# Binding a greasy patch on a SOUL heme-binding protein

This site on a SOUL heme-binding protein from Clostridiaceae poses a chemical problem: exposed phenylalanines and prolines lie among arginines and polar backbone groups. A binder must cover the greasy surfaces without stranding the polar ones.

Target sequence: MSRYETAPYTVLIKEDNFELRQYDTYYTAAVEETSLNGSSGFNTIFDYISGNNEEQKKISMTTPVFNEMGKQTATTEFVMPSTLTGDTLPLPVNKRIRIKKNDPRLAASVTFSGTVSDSKIRDYEKKLIEWISKNGLNPTGNFYLARYNPPFIPPFLRRNEVLIDIIKDNAPQI

Starting binder, a helical miniprotein of 64 residues: NEEFEEILKEIREYNSELADEIEEAYKEYGDKFLDEFIKESKKVFKDENSPDFLQFKAQYYEKQ

Computed backbone of the complex, before any changes:
Amino acid sequence: MSRYETAPYTVLIKEDNFELRQYDTYYTAAVEETSLNGSSGFNTIFDYISGNNEEQKKISMTTPVFNEMGKQTATTEFVMPSTLTGDTLPLPVNKRIRIKKNDPRLAASVTFSGTVSDSKIRDYEKKLIEWISKNGLNPTGNFYLARYNPPFIPPFLRRNEVLIDIIKDNAPQI
Amino acid sequence: NEEFEEILKEIREYNSELADEIEEAYKEYGDKFLDEFIKESKKVFKDENSPDFLQFKAQYYEKQ
Repeated sequence: MSRYETAPYTVLIKEDNFELRQYDTYYTAAVEETSLNGSSGFNTIFDYISGNNEEQKKISMTTPVFNEMGKQTATTEFVMPSTLTGDTLPLPVNKRIRIKKNDPRLAASVTFSGTVSDSKIRDYEKKLIEWISKNGLNPTGNFYLARYNPPFIPPFLRRNEVLIDIIKDNAPQI
Repeated sequence: NEEFEEILKEIREYNSELADEIEEAYKEYGDKFLDEFIKESKKVFKDENSPDFLQFKAQYYEKQ
């Protein structure tokens, strides 16, 4: 089930279920949550894309949903369609939503199917770091999860990814 | 299967193209798909405030 627009990238290295990707520019609608706020980010983003914005504009669906995990916070990001940019994306009414421009970047990814659990995510994080090290790359920032399927799709058909960004500047520090 | 048809009808009201994809997947994978799809769908649709329902609504809702 991959007929929706996805965040744009090209593959630079591919080995088994591991990839080094060059992401191009794209926009996201992002909501950051703390553990004290509960899980309201999806509803907030839904309101925005379904017309609760200053232009009452409905925004087309894309995949994946990105989830970035910090120690104290979690961020949910929905990819905006490429037909909408900073000039044409409607302003959110809800101030919890950030419209974020994602500049071109490198990211390493590992793809897997099935259900997603904390222990499985950590196992894939370890595998991904090992693969990054073998390729002489340097990770930066937090791990994040990408999910490409509706939640009622049988787990054996799901596409999930664990990702981390890669430093693109190899210039040595003197 | 009456449960499958009822769930599929509800999904079709939100997103007819997704409903078509689900029918194609059932044709391809048979009863394994059917059984797991019904099980997962019951979890999602049981509580409209659940993270799973909100994710479905946010990502896949095309119609009012």

All structures, and all gains or losses in binding, are computed rather than measured. Each variant is compared with the parent, the best design so far. Target residues are labelled as such; all others are the binder's.

## 1. F37->S/Q59->E

Problem: F37, in helix 3, contacts target F152 and P154. Q59, in helix 4, touches target V65 and F78 and hydrogen-bonds to the target T62 backbone. What consequence does F37->S/Q59->E have for binding?

Solution: Predicted binding becomes much weaker, with no reliable pose. Serine gives up hydrophobic surface and glutamate may bury a charge; either could be responsible.

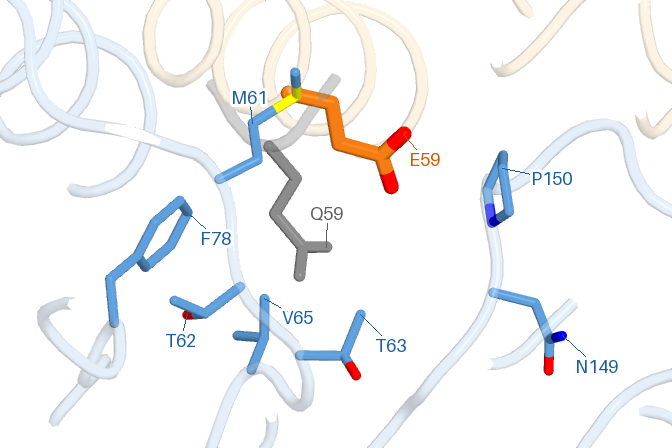
Q59->E is overlaid on the parent's pose near target T62, V65 and F78, with the old side chain gray, the new one orange and target residues blue. These views use one predicted model apiece and draw its polar contacts as dashes; the text counts only contacts that most of the models share.

## 2. E21->S/A58->Y

Problem: E21, in helix 2, touches target M1 and forms a salt bridge with target R3. A58, in helix 4, nestles against target F46 and F78. Does E21->S/A58->Y enhance binding?

Solution: No, it sharply reduces predicted binding and leaves the pose uncertain. Serine cannot keep the salt bridge, and tyrosine may overfill the alanine's space.

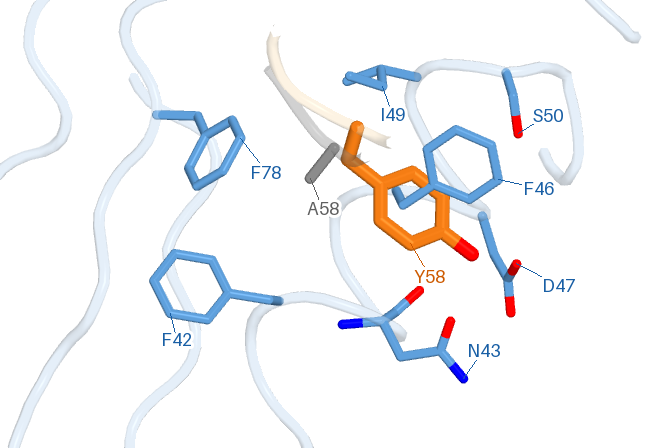
A58->Y is overlaid on the parent's pose near target F46 and F78.

## 3. Q59->Y/Y61->F

Problem: Q59 bonds to the target T62 backbone, while Y61, just past helix 4, rests on target F46. Does Q59->Y/Y61->F damage the interface?

Solution: Yes, predicted binding suffers badly, and no dependable complex emerges. Replacing an amide with a bulky ring seems more disruptive than removing a hydroxyl, but the effects are not separated.

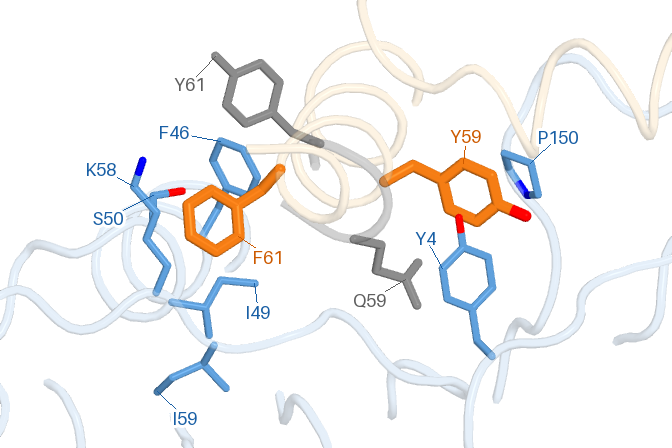
Q59->Y/Y61->F is shown with target Y4, F46 and I49.

## 4. P51->F/K57->T

Problem: In helix 4, P51 touches target S39 and K57 lies along target F46. What does P51->F/K57->T do to binding?

Solution: Binding is predicted to become far weaker, with the binder's placement unresolved. Phenylalanine may crowd the contact, while short, branched threonine has less reach and suits helices less well.

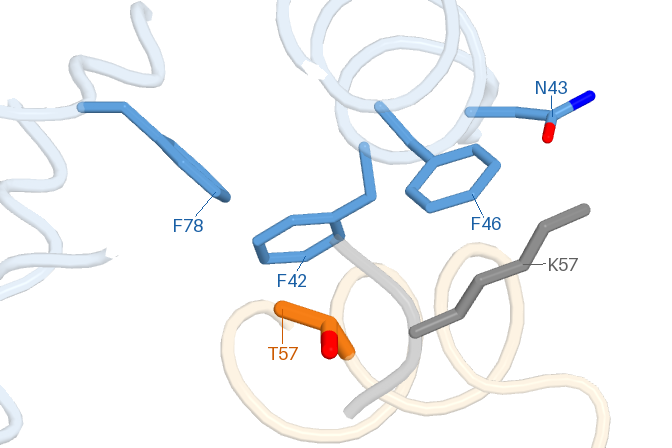
K57->T is overlaid on the parent's pose near target N43 and F46.

## 5. E36->I/Q59->Y

Problem: E36, in helix 3, leans on target P154 and F156; Q59 sits by target T62, V65 and F78. Does E36->I/Q59->Y improve binding?

Solution: No, modelled binding drops steeply, without a trustworthy pose. Q59->Y recurs with a different partner, which casts suspicion on the tyrosine without isolating it.

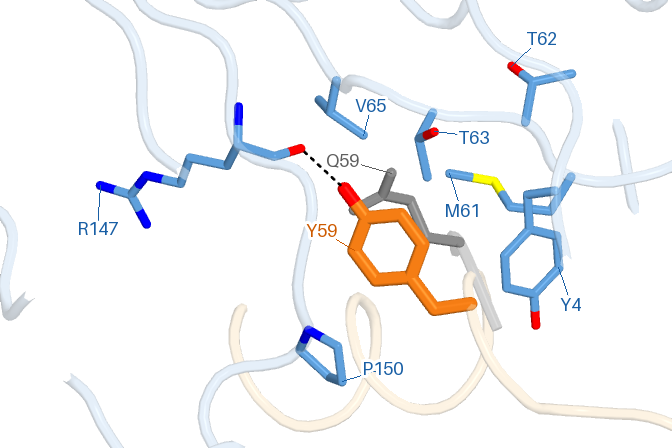
Q59->Y is shown with target T62, V65 and R147.

## 6. F37->L

Problem: F37 covers target F152 and P154. Does F37->L harm the interface?

Solution: No, binding likely holds in the prediction, and the parent stays. Leucine keeps both contacts, suggesting that aliphatic bulk can serve here. Elsewhere, L54 gains target S39 and I22 loses target F152.

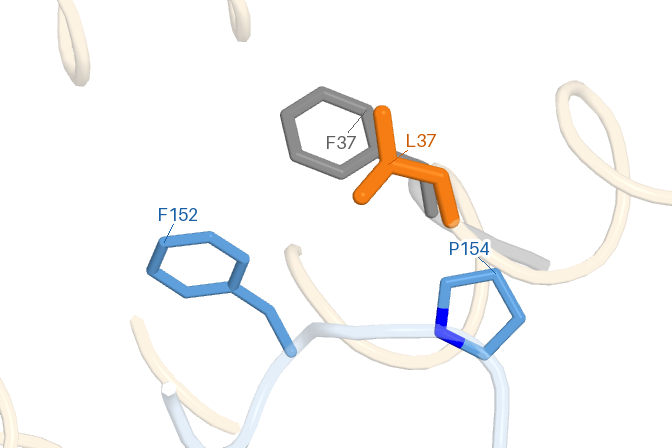
F37->L is shown with target F152 and P154.

## 7. Y61->W

Problem: Y61 lies against target F46. How does Y61->W affect binding?

Solution: Predicted binding is essentially unchanged, so the parent is kept. Tryptophan only grazes target F46 and M61, so the larger ring apparently adds little useful contact.

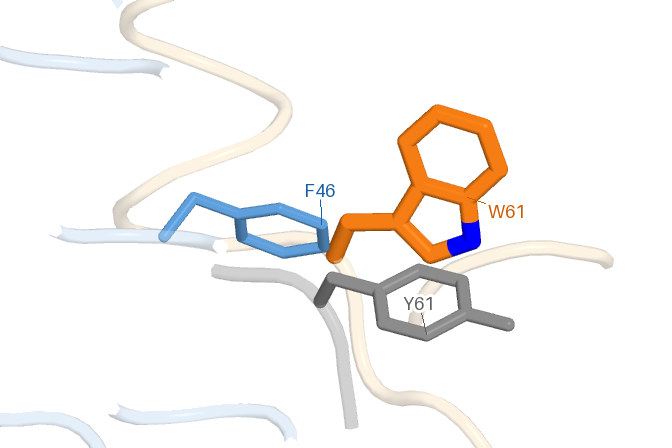
Y61->W is shown with target F46.

## 8. K57->R

Problem: The long side chain of K57 contacts target F46. Does K57->R enhance binding?

Solution: Yes, it enhances predicted binding, and this variant becomes the parent. Arginine keeps target F46 and adds a hydrogen bond to target N43, while E21 loses target M1. The guanidinium group probably helps by reaching a polar partner beside the ring.

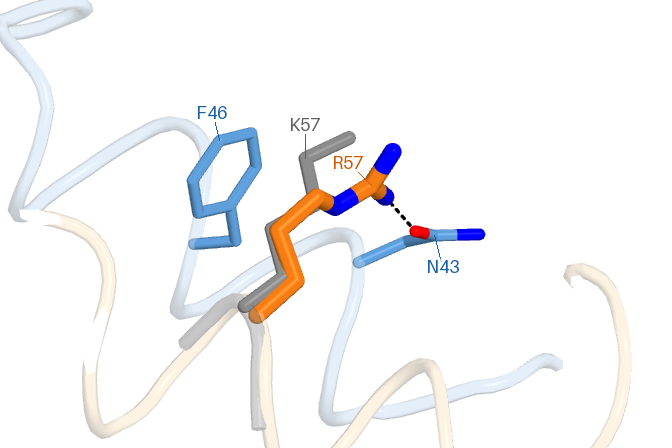
K57->R is shown with target N43 and F46.

## 9. P51->A

Problem: In the new parent, P51 only brushes target F42. Does P51->A damage the interface?

Solution: No, computed binding holds about level, and the substitution is not kept. Alanine touches target S39; the proline ring seems dispensable.

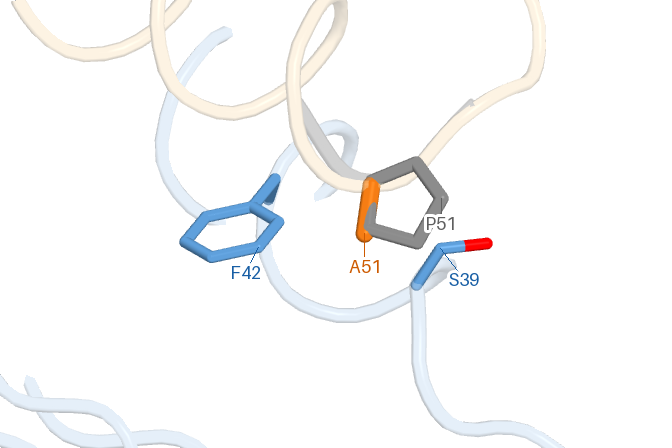
P51->A is shown with target S39 and F42.

## 10. E40->I

Problem: E40, in helix 3, contacts target F152 and P155 and forms a salt bridge with target R158. What consequence does E40->I have?

Solution: Predicted binding becomes much weaker, and no convincing pose remains. This lone substitution shows that E40 matters to the model. Despite the greasy surroundings, isoleucine is a poor replacement, probably because it cannot pair with the arginine.

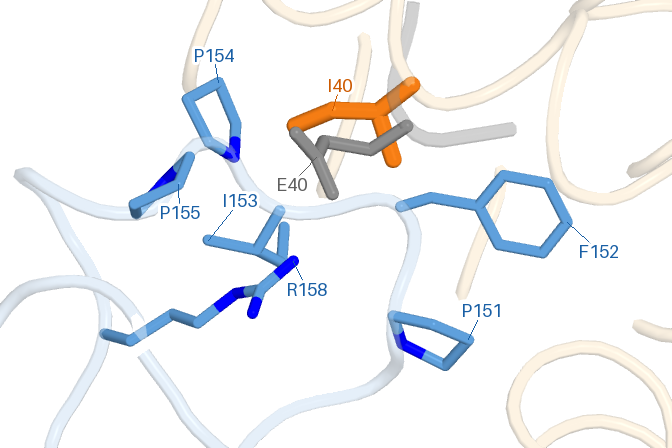
E40->I is shown with target F152, P155 and R158.

## 11. Q55->N

Problem: Q55, in helix 4, rests against target F42. Does Q55->N strengthen binding?

Solution: No, it reduces predicted binding. Asparagine still touches target F42, while E17 gains target R3 and Y60 loses target M61. These contacts do not clearly explain the decline; shorter reach or poorer helix propensity may contribute.

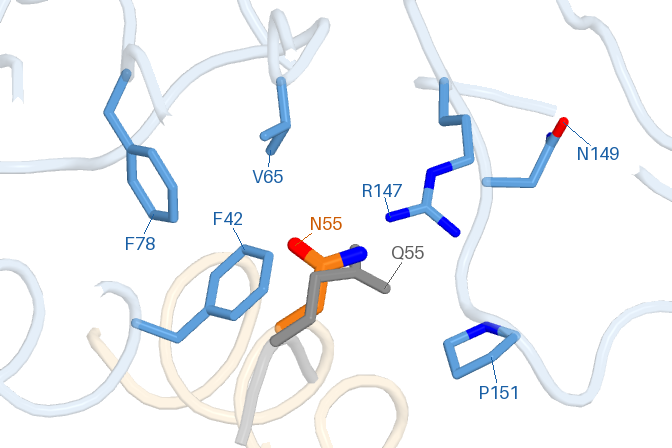
Q55->N is shown with target F42, R147 and N149.

## 12. F33->M/S41->I

Problem: In helix 3, F33 covers target P154 and L157, and S41 just skims target F152. Does F33->M/S41->I hurt the interface?

Solution: Yes, modelled binding suffers severely, and the docking is unreliable. Methionine lacks the flat ring, and isoleucine may crowd its neighbours; neither is tested alone.

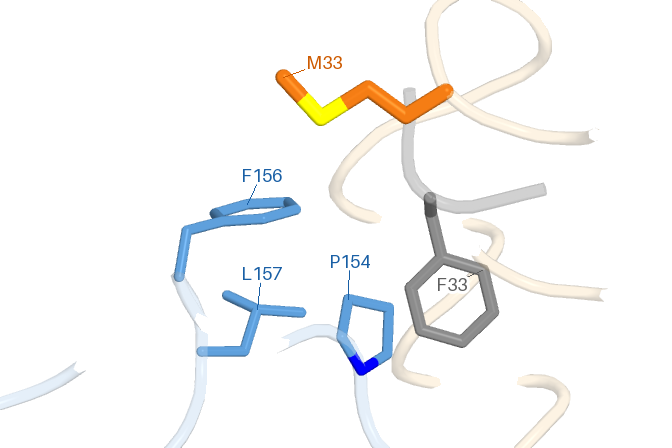
F33->M is overlaid on the parent's pose near target P154, F156 and L157.

## 13. Q59->T/Y61->H

Problem: Q59 bonds to the target T62 backbone, and Y61 meets target F46. What does Q59->T/Y61->H mean for binding?

Solution: Binding is expected to become far weaker, with no settled pose. Threonine may fall short of the backbone, and histidine is less hydrophobic than tyrosine. A poor result accompanies each Q59 replacement, though always alongside another substitution.

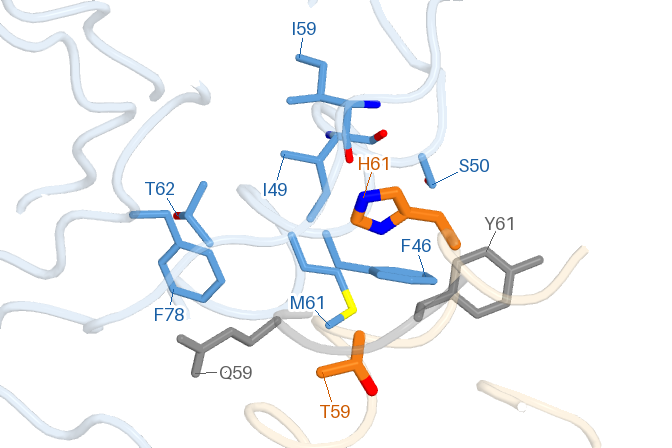
Q59->T/Y61->H is overlaid on the parent's pose near target F46, T62 and F78.

## 14. Q55->R/K63->P

Problem: Q55 contacts target F42, while K63, in the tail, lightly touches target K58. Does Q55->R/K63->P enhance binding?

Solution: Yes, predicted binding improves, and both substitutions enter the parent. R55 touches target F42, R147 and P151 and hydrogen-bonds to the target N149 backbone, despite the like charge of target R147. P63 makes no steady contact. Longer reach at 55 would fit the decline with asparagine, but removing the tail's lysine from beside target K58 could also help.

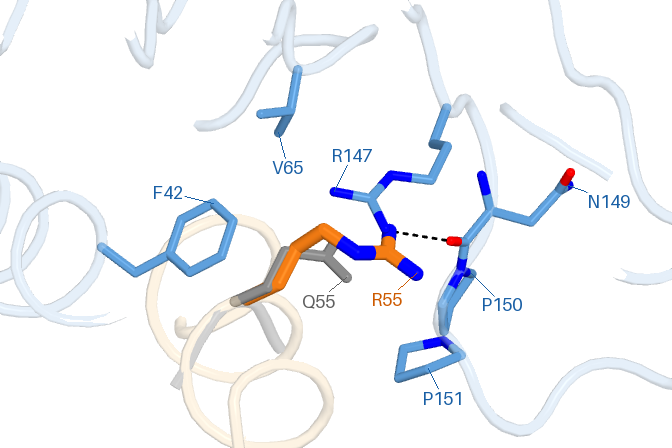
Q55->R is shown with target F42, R147, N149 and P151.

## 15. F45->H/F56->Y

Problem: F45, in helix 3, contacts target F152; F56, in helix 4, contacts target P151 and F152. Does F45->H/F56->Y damage the interface?

Solution: Yes, predicted binding suffers greatly, leaving no credible pose. Both substitutions bring polar atoms into a hydrophobic cluster, where they may lack partners.

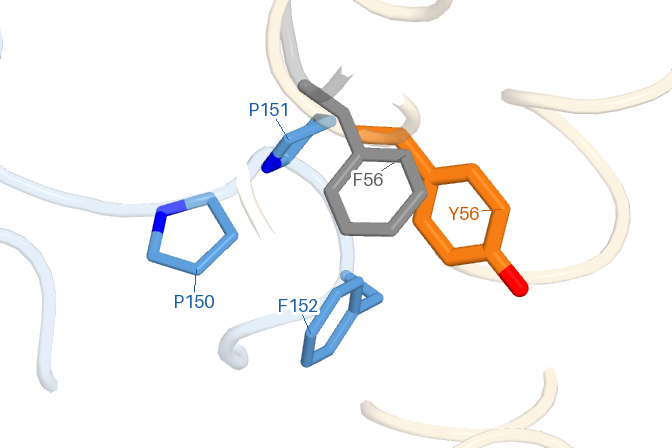
F56->Y is shown with target P150, P151 and F152.

## 16. Y60->F/E62->K

Problem: Y60, in helix 4, touches target Y4, N149 and P150 and hydrogen-bonds to the target Y148 backbone. E62, in the tail, has no lasting target contact. What consequence does Y60->F/E62->K have?

Solution: Predicted binding becomes stronger, and both substitutions are kept. F60 gives up the hydrogen bond, retains the other contacts and adds target T63; K62 grazes target S60. Q59 gains a bond to the target R147 backbone, and Y61 gains target I49 and S50. Meanwhile L54, R55 and A58 lose target S39, P151 and F42, respectively. The end of helix 4 may settle more snugly, though neither substitution can be credited alone.

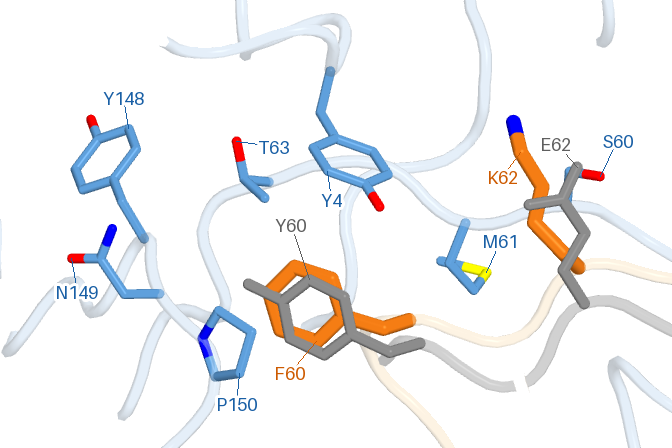
Y60->F/E62->K is shown with target Y4, S60, T63, Y148 and P150.

## What this target wants

The best design carries Q55->R/K57->R/Y60->F/E62->K/K63->P. Its interface is modelled with confidence, and its predicted binding is far better than the starting binder's.

Final sequence: NEEFEEILKEIREYNSELADEIEEAYKEYGDKFLDEFIKESKKVFKDENSPDFLRFRAQFYKPQ

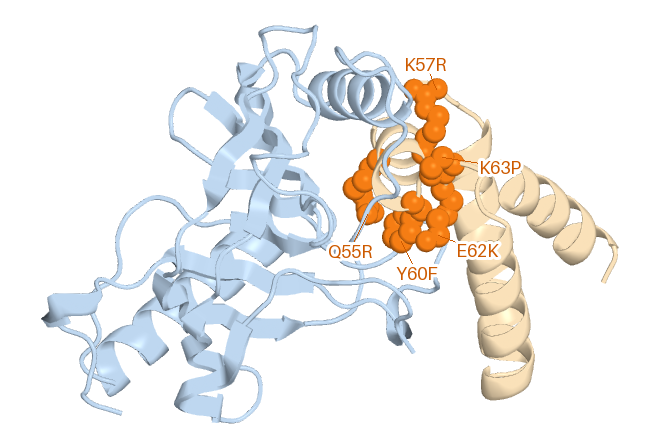
The final complex shows the target in pale blue, the binder in pale orange and the side chains that differ from the start as orange spheres.

The predictions favor a hydrophobic cradle for the target's P150–L157 stretch, formed by I11, L18, I22, Y29, F33, F37, V44, F45 and F56. Leucine also serves at 37. Acidic side chains meet the bordering arginines: E40 pairs with target R158, and E21 and E24 with target R3.

Along helix 4, they favor long side chains that both pack and hydrogen-bond: arginine at 57 for target F46 and N43, arginine at 55 for target F42 and the target N149 backbone, and glutamine at 59. Small A58 fits against target F46 and F78, with aromatic rings at 60 and 61. The support for R55, F60, K62 and P63 comes only from paired substitutions.

The predictions disfavor trading E40 for isoleucine or shortening 55 to asparagine. Less certainly, because these changes come in pairs, they argue against replacing Q59, enlarging A58 or making the hydrophobic cradle more polar.